Fitting a nanobody to an HNH domain-containing protein

The target is an HNH domain-containing protein from Gammaproteobacteria, numbered here from the first residue shown: MAPRNHPAECTLCRKKRLLEFHHLIPRKIHRRTFYRRNFTRKELNIGIWICRFCHKGLHKIYSEMELAKNFHDLERLRKDSKIQRHVTWVKKQKTAEV
The starting binder is a nanobody, numbered in the same sequential way: QVQLVESGGGLVQAGGSLKVSCAASGRRFGAYLMAWFRQAPGKEREFVSGISFGDITDYADSVKGRFTISRDNTKNTVSLQMDSLKPEDTAVYYCAAVRGVGSLGRYPSELDYWGQGTQVTVSS

Here is the predicted structure of the unmutated complex.
Amino acid sequence: MAPRNHPAECTLCRKKRLLEFHHLIPRKIHRRTFYRRNFTRKELNIGIWICRFCHKGLHKIYSEMELAKNFHDLERLRKDSKIQRHVTWVKKQKTAEV
Amino acid sequence: QVQLVESGGGLVQAGGSLKVSCAASGRRFGAYLMAWFRQAPGKEREFVSGISFGDITDYADSVKGRFTISRDNTKNTVSLQMDSLKPEDTAVYYCAAVRGVGSLGRYPSELDYWGQGTQVTVSS
């Protein structure tokens, strides 16, 4: 269950939009032996709030295993050139605010 | 919780090589971010290298290309291979750890567990 308290802005693009919870270790990875053996449930549920455009972009650009291994912290997400290029595109989109 | 013990320090001539190792005791080693810091006399503790649970490595600019960090999750160890050593690499080298999700591990305040350190001395 995703946390109920969240910021008003997407953690990646900083726009005020409807947000989704992104697990830094994606949920499909949680059942893998390495992750079950080495992480607590609380750690597996650490995540960030991002808009749907950013969230879809992450999963389009990288596999869930790549996200878990390489992008399990916000700093690496913000520094990655492929993610940054997508976020720049997201910032330019005019979305229907809800 | 984890306890960290460094080994492999010593005296080496400039241009030489040395490997320091860190043994971790405790459960769930694979989820730790592991890092090496060093402290020379009269200086603040500084970041040397780190390795995430996804094997993503990070290095201070001063050691890039000369030092190589690695980890072995079956032995619960992290190692730092130090090549082309210089007198300015002389320091106490500390192993440090933090639970890895959401952590970068470049500042001492980010690390929760510390070893006692191992002395590395590089003679000219």
Both the complexes and the binding outcomes described below were computed by a structure prediction model; none of them was measured in a laboratory.

The first variant carried two substitutions, R28G in CDR1 and G54S in CDR2, and was predicted to bind more weakly than the parent sequence, which was kept. In the parent sequence, the Arg28 side chain lay against the target's Asn38 and hydrogen-bonded to the backbone of Phe39; Gly28 held neither contact. Ser54 did gain a hydrogen bond to the backbone of the target's Lys69. The loss at position 28 may have outweighed that gain, though the pair was not separated.

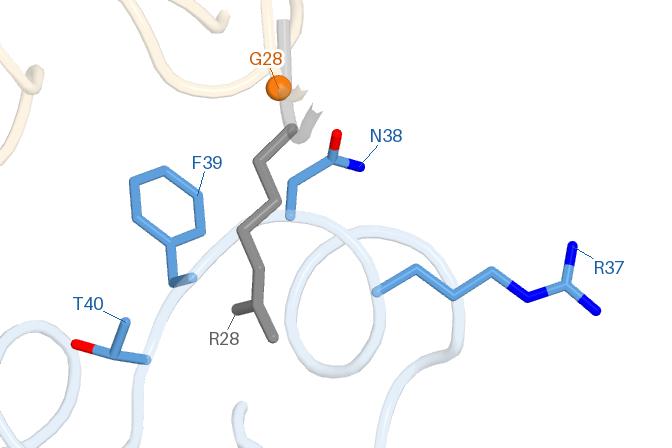
Close-up of R28G, with the old side chain in gray, the new one in orange and the target's Arg37, Asn38, Phe39 and Thr40 in blue. The close-ups each come from a single predicted structure, whose polar contacts are dashed; only those that persist from model to model count as bonds in the text.

Next came a single substitution in CDR3, G100D. Predicted affinity fell sharply, and the parent sequence stayed in place. Gly100 had only grazed the target's His72, and the model could not place Asp100 with confidence. Glycine is the smallest and most flexible residue, so the loop may need that freedom here.

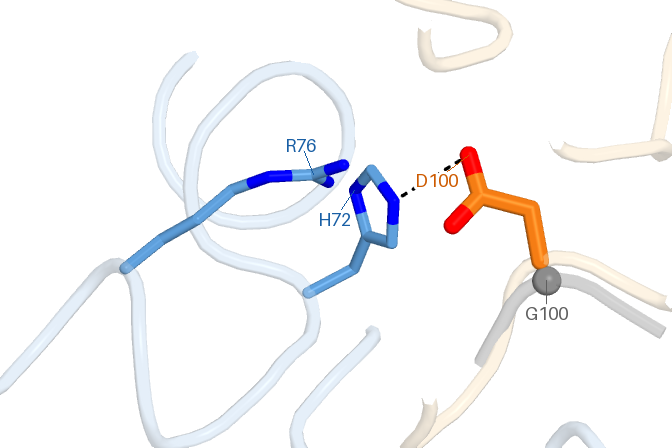
Close-up of G100D, with the target's His72 and Arg76.

I56L in CDR2 was then combined with G100E in CDR3. The variant was predicted to destabilize the complex severely and was not adopted. Ile56 had rested on the target's Asn70, while Gly100 again sat at the edge of His72; neither replacement was confidently positioned. The two effects cannot be separated, but a second bulky acid at position 100 fits the idea that glycine is needed there.

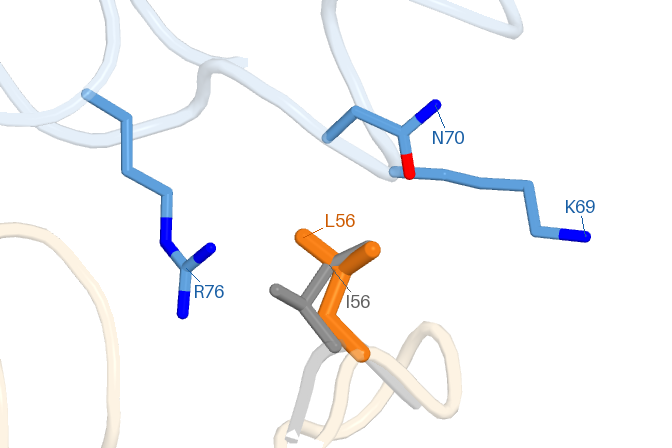
Close-up of I56L, with the target's Lys69, Asn70 and Arg76.

Three substitutions followed together: L33K in CDR1, with S52D and G54S in CDR2. Predicted affinity was higher, and all three were carried into a new parent sequence. Leu33 had made no lasting contact, whereas Lys33 formed a salt bridge with the target's Asp73, despite lying near the like-charged Arg76. Asp52 paired with Arg76 and hydrogen-bonded to His72, and Ser54 hydrogen-bonded to the backbone of Lys69. Opposite charges facing each other probably helped, but the share of each substitution is unknown.

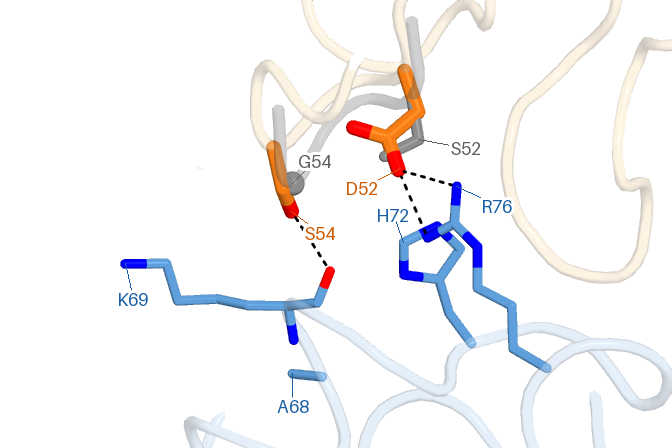
Close-up of G54S and S52D, with the target's Ala68, Lys69, His72 and Arg76.

G30Y in CDR1 was paired with G102E in CDR3. This variant was predicted to bind far more weakly, so the parent sequence did not change. Both glycines had used their backbones: Gly30 to hydrogen-bond with the target's Asn38, and Gly102 to hydrogen-bond with the backbone of His72. Neither new side chain had a trustworthy position. Large side chains may not fit where the backbone itself meets the target, but the pair leaves open which one did the harm.

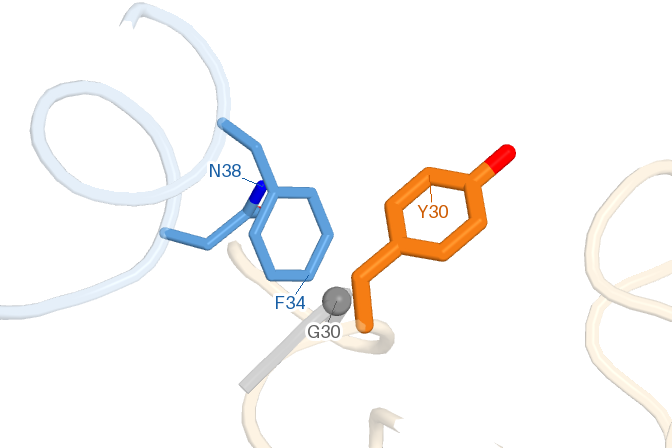
Close-up of G30Y, with the target's Phe34 and Asn38.

The substitution G30Q was tested by itself. Predicted binding was reduced, and glycine was retained. Gln30 came only loosely near the target's Phe34 and Asn38, and the backbone hydrogen bond to Asn38 was gone. Arg28 also lost its hydrogen bond to the backbone of Phe39. The longer side chain probably disturbed this close contact without repaying the cost.

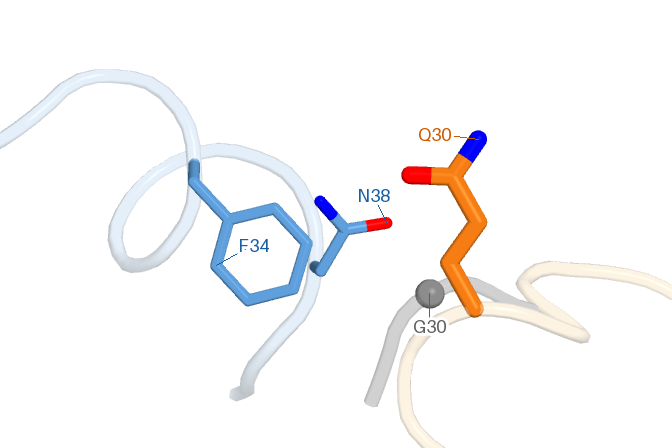
Close-up of G30Q, with the target's Phe34 and Asn38.

R28G returned, this time with K33T in CDR1 and L104I in CDR3. Predicted affinity was essentially unchanged, and none of the three was kept. Gly28 and Thr33 made no lasting contact, giving up the arginine's contacts and the lysine's salt bridge with Asp73. Ile104 touched Asp73 as well as Glu75, and Tyr107 of the binder now lay against Glu75. These small gains may have offset the losses.

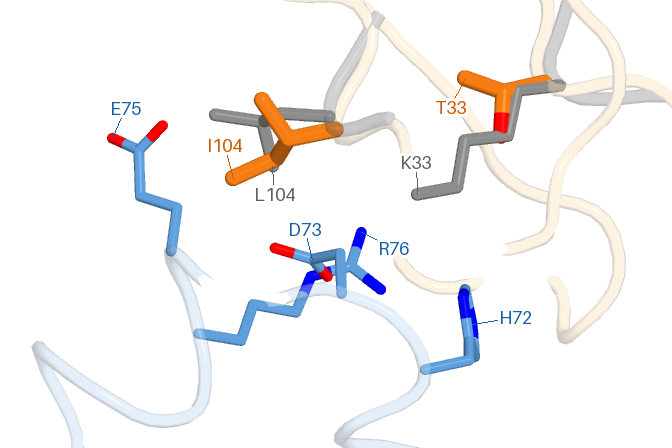
Close-up of L104I and K33T, with the target's His72, Asp73, Glu75 and Arg76.

Two CDR3 substitutions, R99Y and G102P, came next. Together they were predicted to weaken binding greatly, and the parent sequence was retained. Arg99 had formed a salt bridge with the target's Glu43 and a hydrogen bond to the backbone of Asn38, while Gly102 had shared a backbone hydrogen bond with His72. Neither new residue was reliably placed. Tyrosine cannot replace arginine's positive charge and proline stiffens the backbone, so either could be responsible.

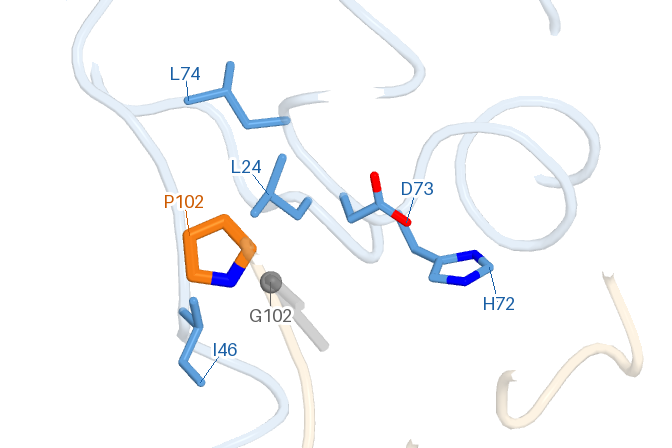
Close-up of G102P, with the target's Leu24, Ile46, His72, Asp73 and Leu74.

R28K and A31V in CDR1 were joined by F53L in CDR2. The combination was predicted to destabilize the complex strongly and was dropped. Ala31 had lain against the target's Asn38 and Phe39, and Phe53 against Phe34, Phe39 and His72. The model was unsure of all three replacements. Leucine lacks the aromatic ring that had faced this largely aromatic patch, which may have contributed, but no single change can be blamed.

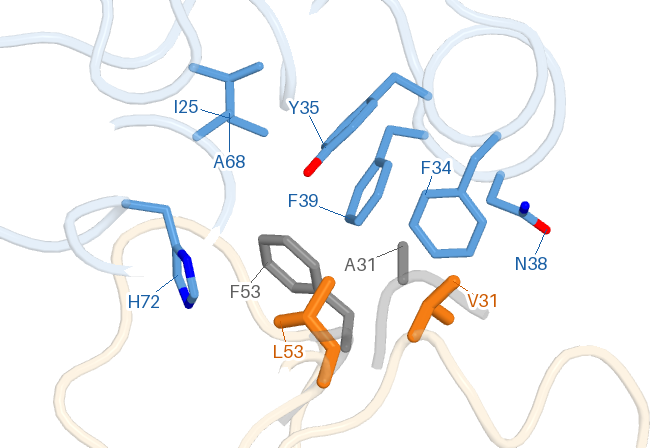
Close-up of F53L and A31V, with the target's Ile25, Phe34, Tyr35, Asn38, Phe39, Ala68 and His72.

R28H was another single substitution. It was predicted to bind much more weakly, so Arg28 remained. His28 still touched the target's Asn38 and hydrogen-bonded to it, but the arginine's hydrogen bond to the backbone of Phe39 and its contact with Thr40 disappeared, as did Gly30's backbone hydrogen bond to Asn38. Histidine's shorter reach may explain part of this; the lost contacts alone hardly account for so large a drop.

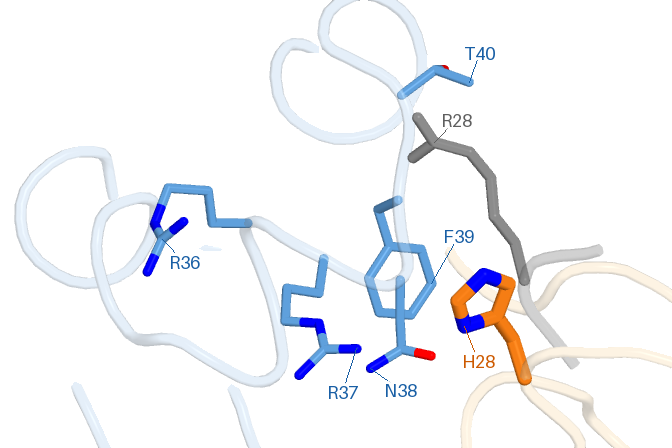
Close-up of R28H, with the target's Arg36, Arg37, Asn38, Phe39 and Thr40.

In CDR3, G102A was combined with L104S. The pair was predicted to bind more tightly, and both substitutions entered the parent sequence. Ala102 kept the backbone hydrogen bond with His72, added one with Leu74 and lay against Leu74. Leu104 had rested on the charged Glu75, to which Ser104 could hydrogen-bond. A polar side chain probably suits that acid better than a greasy one, though the two contributions were not separated.

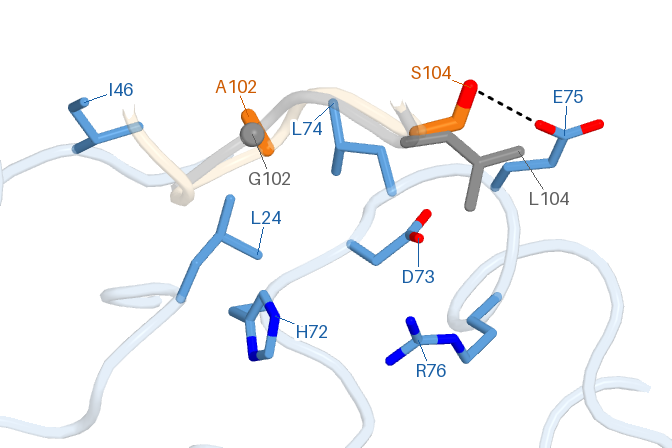
Close-up of G102A and L104S, with the target's Leu24, Ile46, His72, Asp73, Leu74, Glu75 and Arg76.

The CDR2 substitution D58E was made alone. Predicted affinity rose, and Glu58 was carried forward. Asp58 had made no lasting contact, while Glu58 formed a salt bridge with the target's Arg76. Both residues are acidic, so the extra length of glutamate is the likely reason. Nearby, Lys33 exchanged its salt bridge with Asp73 for a hydrogen bond to His72.

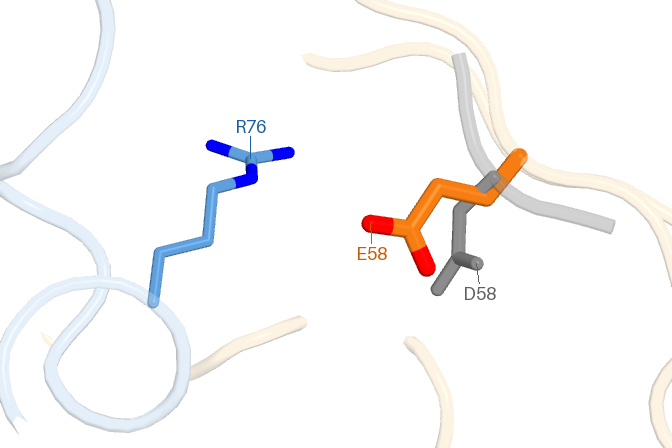
Close-up of D58E, with the target's Arg76.

G30T, D52E and Y107N, one substitution in each CDR, were then combined. Predicted affinity was far lower, and the parent sequence stood. Thr30 touched Phe34 and Asn38 but lost the backbone hydrogen bond. Glu52 reached His72, yet gave up the salt bridge with Arg76 and came close to the like-charged Asp73. Asn107 lost the tyrosine's hydrogen bond and packing with Glu75. Any of these could have contributed.

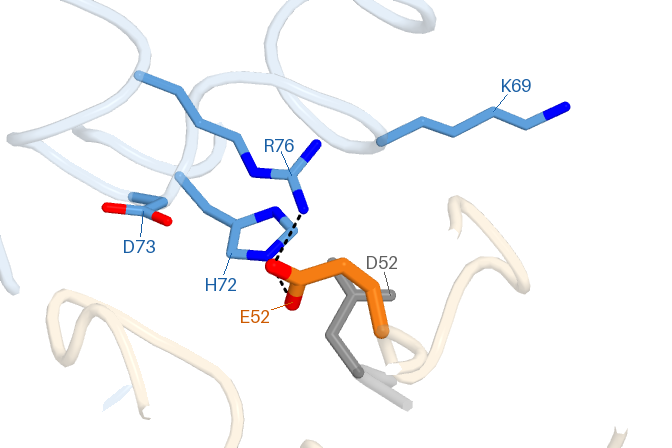
Close-up of D52E, with the target's Lys69, His72, Asp73 and Arg76.

R28N changed position 28 alone. This variant was predicted to bind more weakly, and arginine was kept. Asn28 hydrogen-bonded to the backbone of the target's Arg37, but the packing on Asn38 was lost, along with Gly30's backbone hydrogen bond to the same residue. The shorter side chain apparently found a different partner without making up the difference.

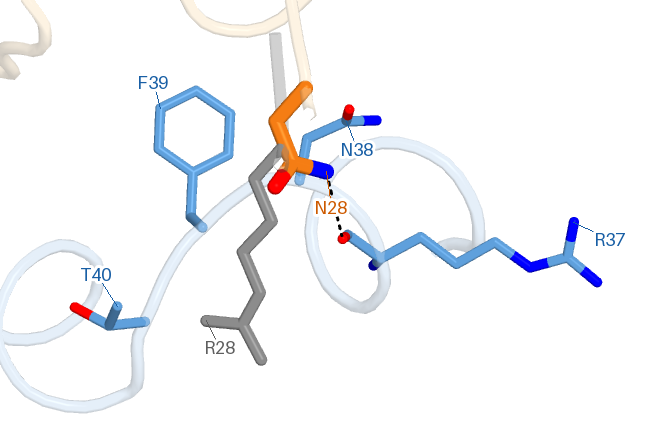
Close-up of R28N, with the target's Arg37, Asn38, Phe39 and Thr40.

R99N, a single substitution in CDR3, also left predicted binding reduced, and the parent sequence was unchanged. Asn99 hydrogen-bonded to Glu43, but it is uncharged and could not keep the salt bridge. Arg28 swung into that role, pairing with Glu43 and hydrogen-bonding to the backbone of Asn38. This rearrangement seems not to have compensated fully.

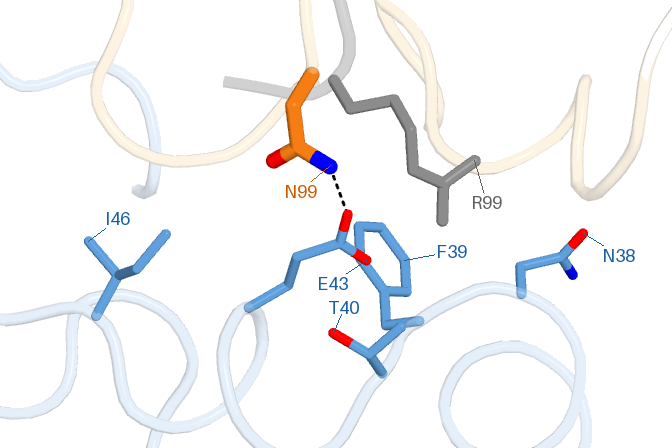
Close-up of R99N, with the target's Asn38, Phe39, Thr40, Glu43 and Ile46.

Three CDR3 substitutions, V101E, S104D and Y107R, were made together. They were predicted to destabilize the complex severely, and none was adopted. Val101 had lain against Ile25, Phe39, Glu43 and Ile46; Glu101 kept only Ile46. Asp104 and Arg107 held no lasting contact, and the salt bridge from Glu58 to Arg76 was lost. Placing an acid among greasy residues and beside Glu43 is a plausible cause, but not an isolated one.

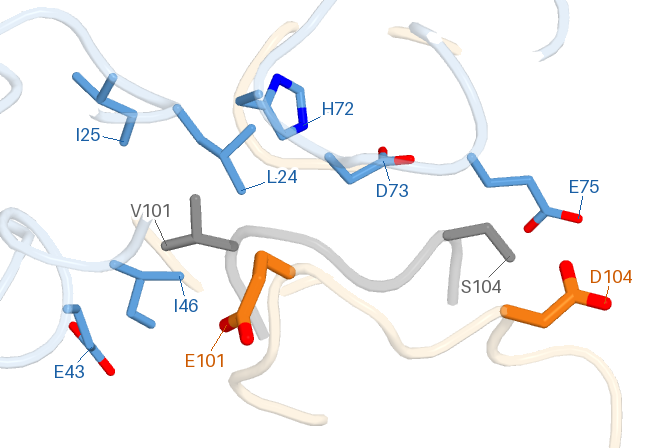
Close-up of V101E and S104D, with the target's Leu24, Ile25, Glu43, Ile46, His72, Asp73 and Glu75.

A31L in CDR1 accompanied V101I in CDR3. The variant was predicted to bind far more weakly, leaving the parent sequence as it was. Leu31 lost its contact with Phe39, and Ile101 lost contact with Phe39 and Ile46 while touching Leu24 and His72. Both new side chains are larger and still greasy, so crowding is a possible reason, though neither was tested separately.

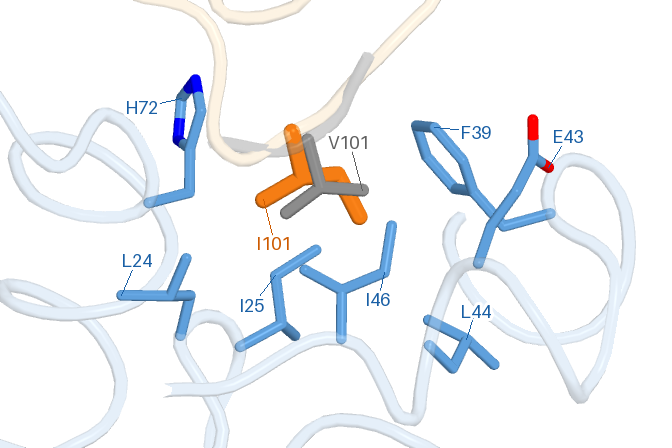
Close-up of V101I, with the target's Leu24, Ile25, Phe39, Glu43, Leu44, Ile46 and His72.

The last variant was R99H, again a single substitution. Predicted affinity was lower, and Arg99 was retained. His99 only skirted Glu43 and Ile46, losing both the salt bridge and the hydrogen bond to the backbone of Asn38. Lys33 regained its salt bridge with Asp73, but that did not rescue the variant. Histidine is shorter than arginine and often uncharged, which fits the loss.

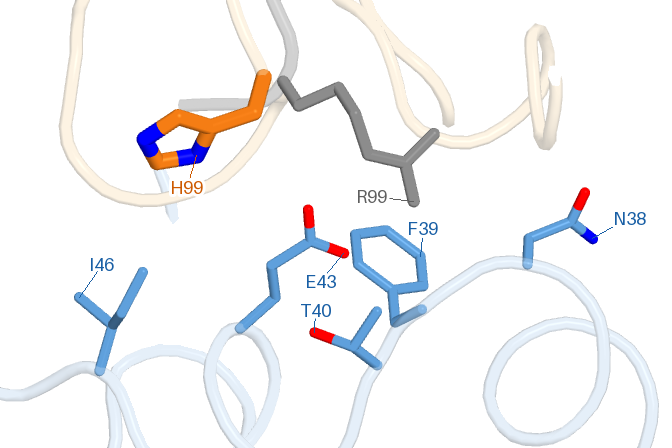
Close-up of R99H, with the target's Asn38, Phe39, Thr40, Glu43 and Ile46.

The best design overall was therefore the parent sequence reached with D58E. It carries L33K, S52D, G54S, D58E, G102A and L104S, and its predicted affinity is far higher than that of the starting binder: QVQLVESGGGLVQAGGSLKVSCAASGRRFGAYKMAWFRQAPGKEREFVSGIDFSDITEYADSVKGRFTISRDNTKNTVSLQMDSLKPEDTAVYYCAAVRGVASSGRYPSELDYWGQGTQVTVSS

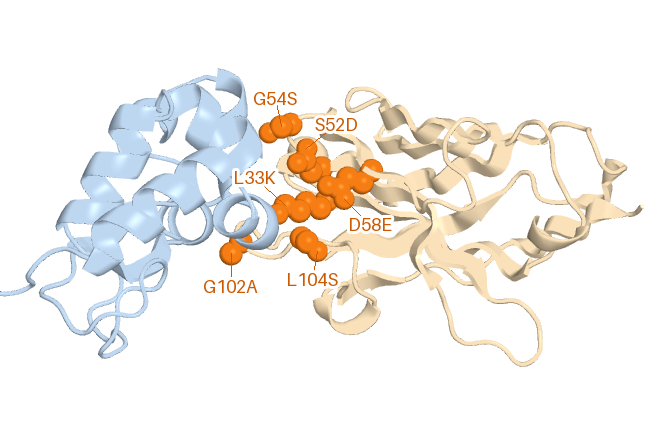
The whole final complex, with the target in pale blue, the binder in pale orange and the side chains that differ from the start as orange spheres.

The predictions favor a binder that matches this target's charges and keeps its close contacts small. Position 99 calls for arginine, long and positive, to reach Glu43 and the backbone of Asn38: asparagine and histidine each weakened predicted binding on their own. Arginine also looks best at position 28, where histidine and asparagine did the same; glycine there gave a mixed picture in combinations. Position 58 favors glutamate, long enough to reach Arg76.

Lysine at 33, aspartate at 52 and serine at 54 were favorable as a set, facing Asp73, Arg76, His72 and Lys69, but their separate worth is unknown. The same doubt applies to alanine at 102 and serine at 104, which improved the prediction together.

Glycine should stay at 100, and at 30, where glutamine alone was unfavorable. The evidence is less direct for keeping valine at 101, alanine at 31, phenylalanine at 53 and tyrosine at 107, since their replacements were tried only in combinations. What the predictions advise against is bulk where the backbone meets the target, acids near Glu43, Asp73 or Glu75, and the loss of arginine's charge beside Glu43.